# Designing a Minibinder for a Planosporangium Carrier Domain

The target was a carrier domain-containing protein from Planosporangium, possibly represented here by a single domain. The site was a largely helical surface with exposed leucines and a methionine, bordered by charged side chains and loops.

Target sequence: MPEQTIADRVRRLVVEAAPIAVGRVHAGMVLTDDLGYDSLSLLELMGLLEAEFDLPPVDGDFRSVRTLQDAEDMVRRVLDARRSRPRTPA

Starting binder, a helical design of 73 residues: SEEDDEEIRRRRRELIEAAKRVQEVAGESTPKADEIRREAAEALDRYPELKELFIALMSDDELDAFREVLEEQ

Folding the sequences together gives this model.
Amino acid sequence: MPEQTIADRVRRLVVEAAPIAVGRVHAGMVLTDDLGYDSLSLLELMGLLEAEFDLPPVDGDFRSVRTLQDAEDMVRRVLDARRSRPRTPA
Amino acid sequence: SEEDDEEIRRRRRELIEAAKRVQEVAGESTPKADEIRREAAEALDRYPELKELFIALMSDDELDAFREVLEEQ
């Protein structure tokens, strides 16, 4: 039984990495416009998501992330692809 | 591979640190500021995939701070 959903984990990291103090978030929020992200904080978030979910580098997939929902969807997509093409550890 | 993934992450961290230094010297014309911008440009050119992503994530305000880094190639 999952104790935390993917959405819960992503939202926690987005709040933690946000350059401004945020209270309540929802899926439609734009990371830059609503949560104060700039290019550097976006890159930091990308690394945090990779570490949280044990993802391969997601540089290409992250390019299209604009909203909180986009970040959630990207994580789900990459995890689903991992089930079909397992990561190749060194 | 794991080694390839770690290299990509190391390059990303280097870029982030270099970019922070560029923001600190935005608009300055000193030799130190020039060196900082040069180091960032070299990091971006070494890793074109990261350069493309970094540019794609930039706001209009950030472009002003990084203009010399991106156009003085």

Every structure and every effect on binding described here came from computation rather than experiment. Each mutant was built from, and compared with, the working design, meaning the best one up to that point.

## 1. K20R

K20R, compared with the starting design, was predicted to preserve affinity. In binder helix 1, arginine kept the lysine's salt bridge to target E44 and added packing against target L40, while binder F54 lost contact with target L43. Either positive side chain appeared to serve, and the working design was unchanged.

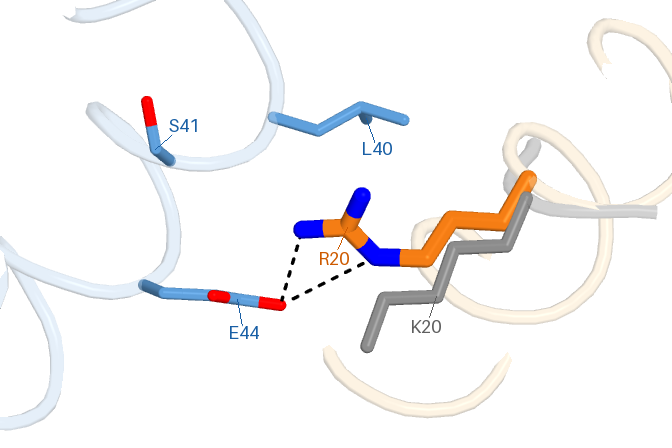
K20R near target L40, S41 and E44, with the old side chain gray, the new one orange and target residues blue. Each close-up shows one of several predicted models, with close polar atoms joined by dashes; a bond that most other predictions lack is treated as absent in the text.

## 2. L50H and E62K

For L50H with E62K, the computed verdict was worse. Binder H50, in helix 3, gained a hydrogen bond to target D59. In helix 4, K62 turned a like-charge encounter with target D38 into a salt bridge, but gave up the glutamate's hydrogen bonds to the side chain and backbone of target S39. Neighboring contacts also shifted. The lost bonds may have outweighed the better charge match, although neither substitution was tested alone.

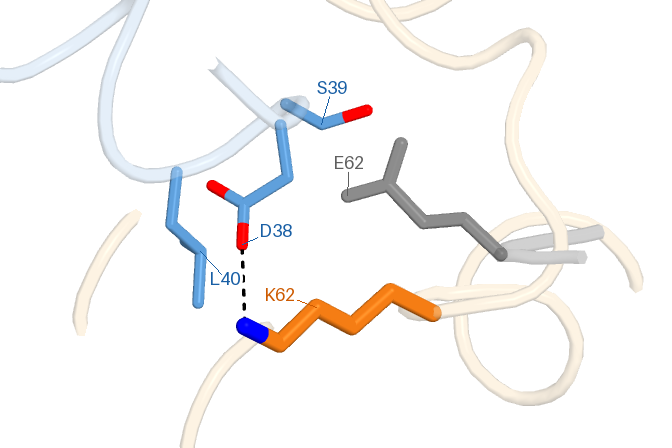
E62K beside target D38, S39 and L40.

## 3. K20R and F54L

With K20R and F54L, predicted binding improved. Binder R20 again met target L40 and E44. In helix 3, leucine at 54 retained the phenylalanine's packing on target S39 and L43 but no longer reached L40. Because K20R alone had been neutral, the gain pointed to F54L, perhaps because a smaller side chain fitted more comfortably. This mutant became the working design.

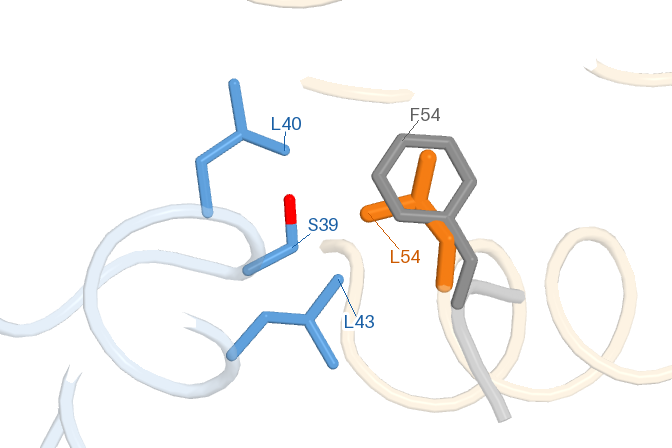
F54L beside target S39, L40 and L43.

## 4. L57E

L57E was examined next, and modelled binding was diminished by it. The leucine, in binder helix 3, had rested against target S39, L42 and L43. Glutamate kept the L42 contact and made a backbone hydrogen bond to S39, but lost L43, as did binder L53. Placing a charge against this nonpolar patch probably cost more than new hydrogen bonds repaid.

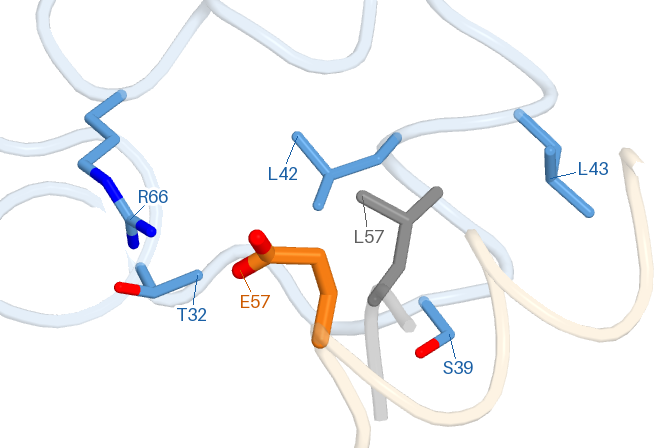
L57E among target T32, S39, L42, L43 and R66.

## 5. L53Q

Introducing L53Q decreased the predicted affinity. From binder helix 3, the leucine had spanned target L43, M46, D59 and R63, whereas glutamine touched only D59. A polar amide was apparently a poor replacement for hydrocarbon against the target's leucine and methionine.

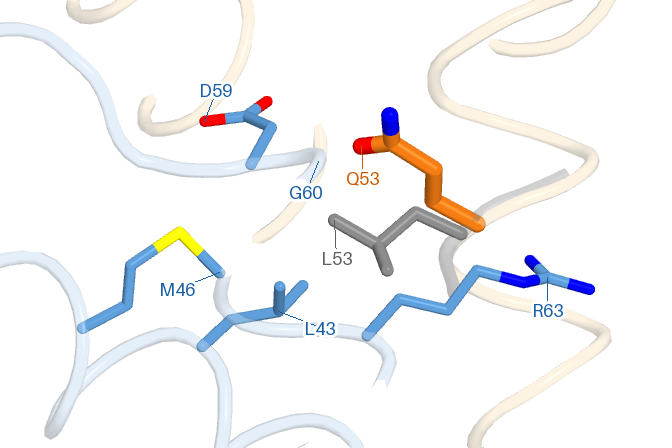
L53Q among target L43, M46, D59, G60 and R63.

## 6. E52G and L53F

In the modelled complex, the E52G/L53F mutant bound far less favorably than the working design. Binder F53 retained only target R63 among the leucine's partners, and binder L57 lost target L43. Binder E52 had only grazed R63, and glycine made no lasting contact. An ill-fitting ring, a helix loosened by glycine, or both could have caused the large loss.

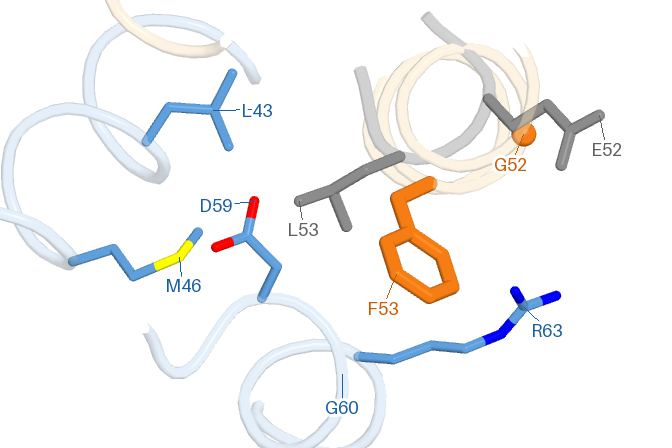
L53F and E52G near target L43, M46, D59, G60 and R63.

## 7. R12K and L54A

R12K with L54A was predicted to reduce affinity sharply. In binder helix 1, K12 preserved the arginine's packing on target M46 and its salt bridges to E50 and D59. Binder A54, however, scarcely reached target S39 and L43. Binder R9 also left target E50 and P57 for a salt bridge with target D54. Lost packing at binder position 54 was a plausible cause, but could not be separated from the effect of the lysine.

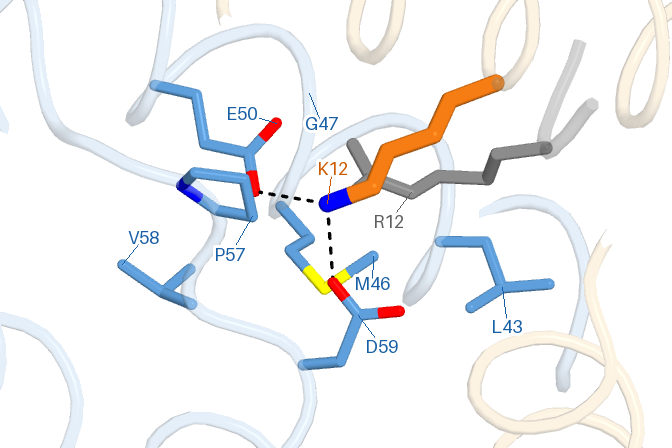
R12K among target L43, M46, G47, E50, P57, V58 and D59.

## 8. Q23Y

For Q23Y, the prediction was essentially no difference. Tyrosine in binder helix 1 packed on target L40, as glutamine had, and added a hydrogen bond to target S39. The position accommodated a ring, but the extra bond brought no evident benefit, and glutamine was kept.

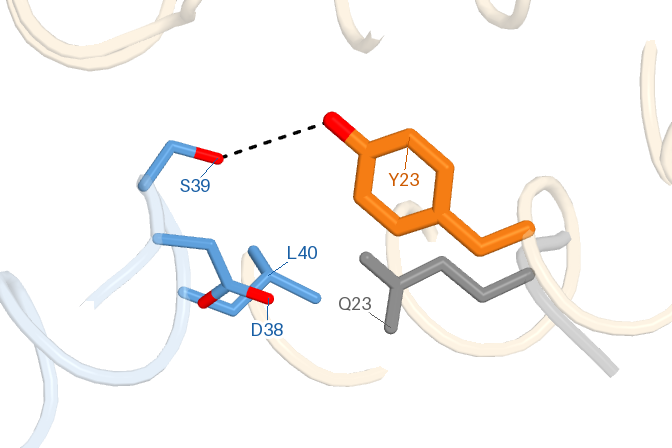
Q23Y beside target D38, S39 and L40.

## 9. R9V and L57R

With R9V and L57R, computed binding weakened. In binder helix 1, R9 had formed a salt bridge to target E50, donated a hydrogen bond to the L55 backbone and packed on P57. Valine merely brushed P57. Binder R57 gained hydrogen bonds to the backbone of target S39, R63 and V65, but lost L43 and approached the like charge of target R66. Either substitution could have contributed, and the second echoed L57E in exchanging nonpolar packing for a charge.

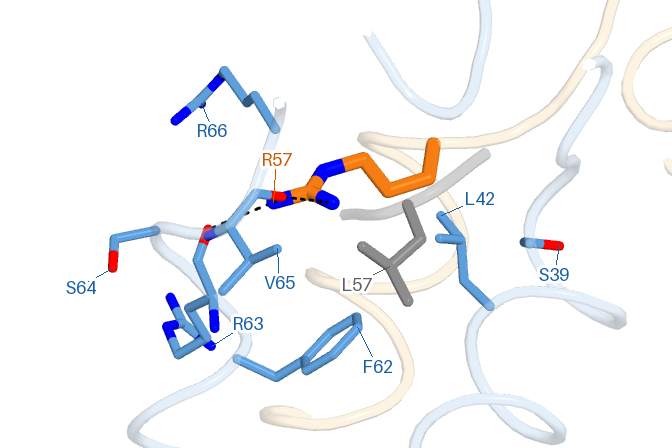
L57R among target S39, L42, F62, R63, S64, V65 and R66.

## 10. R20M and L50F

When R20M and L50F were examined together, predicted binding was diminished. Binder M20 still packed on target L40 but could not form the salt bridge to E44. Binder F50 reached target L43, while binder I16 lost target E44 and binder L54 lost target S39. The missing charge pair may have mattered, as may the added bulk at 50.

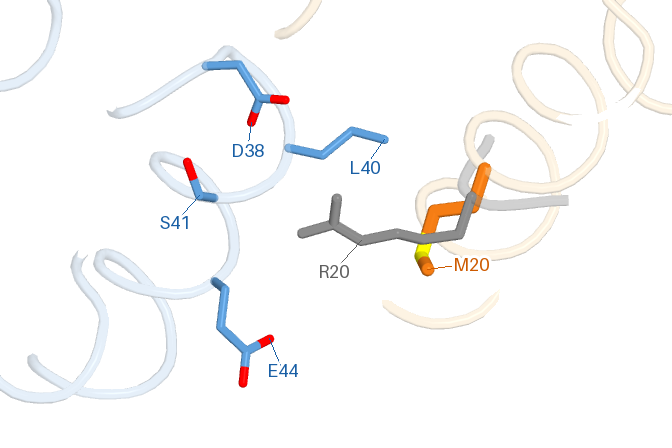
R20M near target D38, L40, S41 and E44.

## 11. L50I

Introducing L50I left the computed affinity about the same. Binder L50 had made only glancing contact with target D59, and isoleucine made no persistent contact at all. A similar aliphatic side chain was thus tolerated at the margin of the interface, and leucine was retained.

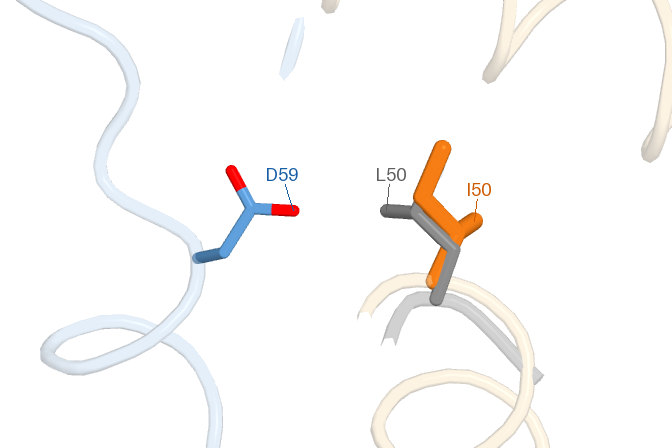
L50I near target D59.

## 12. L50R

The L50R mutant bound far less favorably in the model. Binder R50 formed no stable interaction with the target, even with acidic D59 nearby, and binder Q23 lost target L40. These small changes did not explain so large a loss. Since isoleucine was tolerated, position 50 may have supported the binder's own hydrophobic packing.

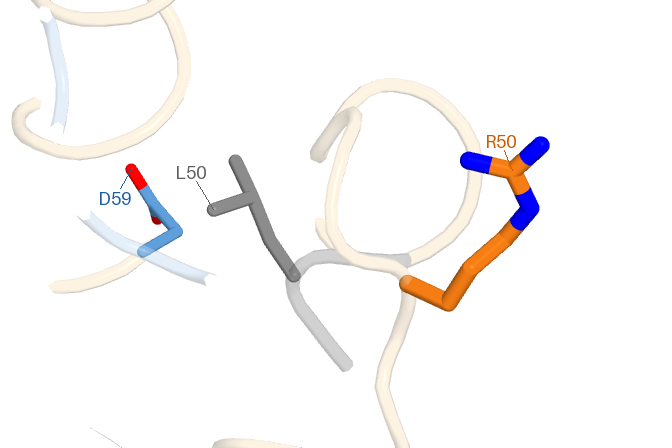
L50R near target D59.

## 13. D45N

D45N was predicted to enhance affinity. This position in binder helix 2 had no lasting target contact before or after, although binder Q23 gained a hydrogen bond to target D38. Removing a negative charge may have eased repulsion from the acidic target or subtly shifted the helices, but the contacts did not establish a cause. D45N joined K20R and F54L in the working design.

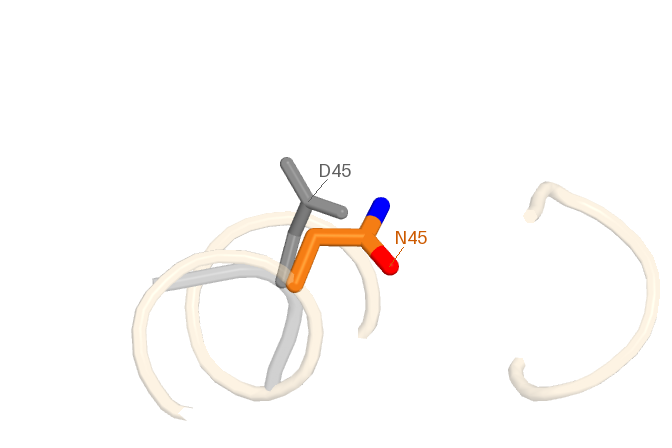
D45N, with no target residue close enough to be drawn.

## 14. R20L and E52D

For R20L with E52D, the computed result was worse. Binder L20 kept target L40 but lost the E44 salt bridge, and binder Q23 lost both target D38 and L40. Binder D52 only skimmed target R63. As in mutant 10, losing the positive charge at 20 accompanied a setback, but a second substitution again prevented firm attribution.

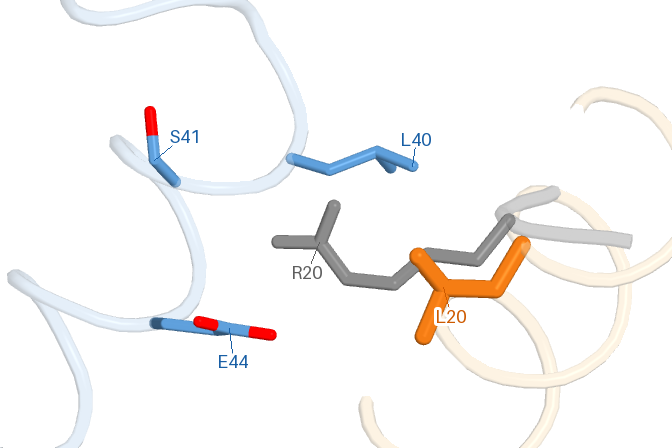
R20L near target L40, S41 and E44.

## 15. L54F

With L54F, predicted binding weakened. Binder L54 now packed only on target S39, and the restored phenylalanine added target L40. The reversal supported the reading of mutant 3: leucine seemed the better fit, even though the ring touched more of the target.

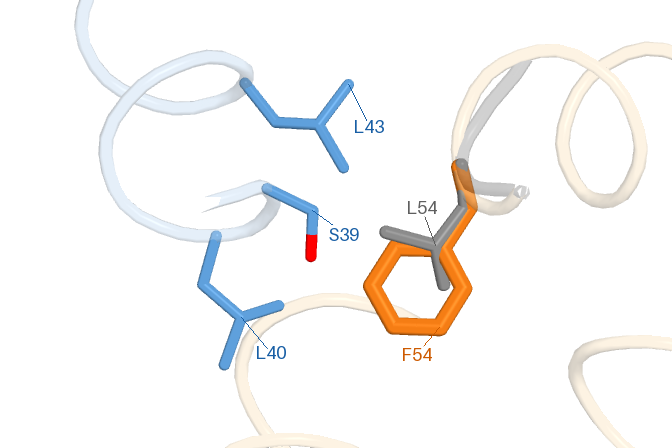
L54F beside target S39, L40 and L43.

## 16. R9H

R9H was then examined, and modelled binding was diminished by it. Histidine lost the arginine's interactions with target E50, L55 and P57, making only faint contact with G47, E50 and A51. Binder Q23 also lost its hydrogen bond to target D38. Shorter and mostly uncharged, histidine probably could not link the target's acidic helix to its adjoining loop.

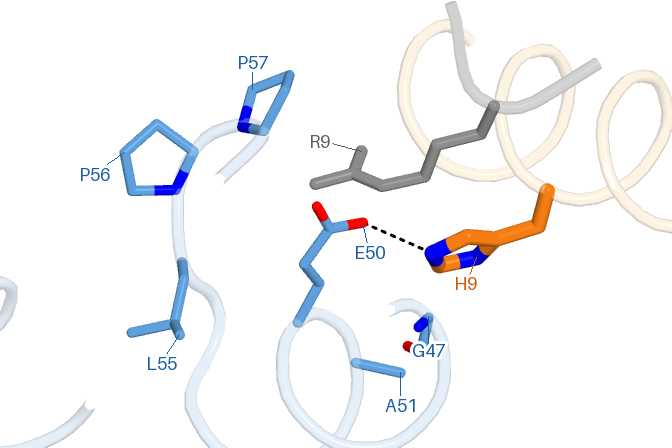
R9H among target G47, E50, A51, L55, P56 and P57.

## The resulting design

The best design overall was mutant 13, carrying K20R, D45N and F54L. It was predicted to bind better than the starting design, with a confidently modelled interface.

Final sequence: SEEDDEEIRRRRRELIEAARRVQEVAGESTPKADEIRREAAEALNRYPELKELLIALMSDDELDAFREVLEEQ

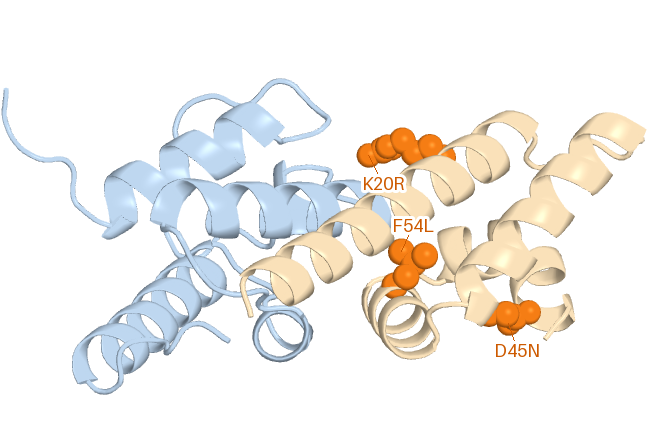
The whole final complex, with the target pale blue, the binder pale orange and side chains that differ from the start as orange spheres.

## What the predictions favored

The predictions favored aliphatic packing on the target surface formed by S39, L40, L42, L43 and M46. Leucine was preferred at binder positions 53, 54 and 57, with the untested I16 and A19 also covering the patch. Glutamine at 53, phenylalanine at 54 and glutamate at 57 were each unfavorable alone. Position 50, although barely in contact, accepted leucine or isoleucine but not arginine.

Around this patch, the favored design met target acids with long, positive side chains: binder R9 at E50, R12 at E50 and D59, and R20 at E44, where lysine did about as well. Binder E62 supplied hydrogen bonds to target S39, and neutral asparagine was preferred to aspartate at the distant binder position 45. Evidence for the importance of positions 12, 20 and 62 came only from paired substitutions. Overall, the predictions argued against shortening R9 or trading leucine packing for additional polar contacts.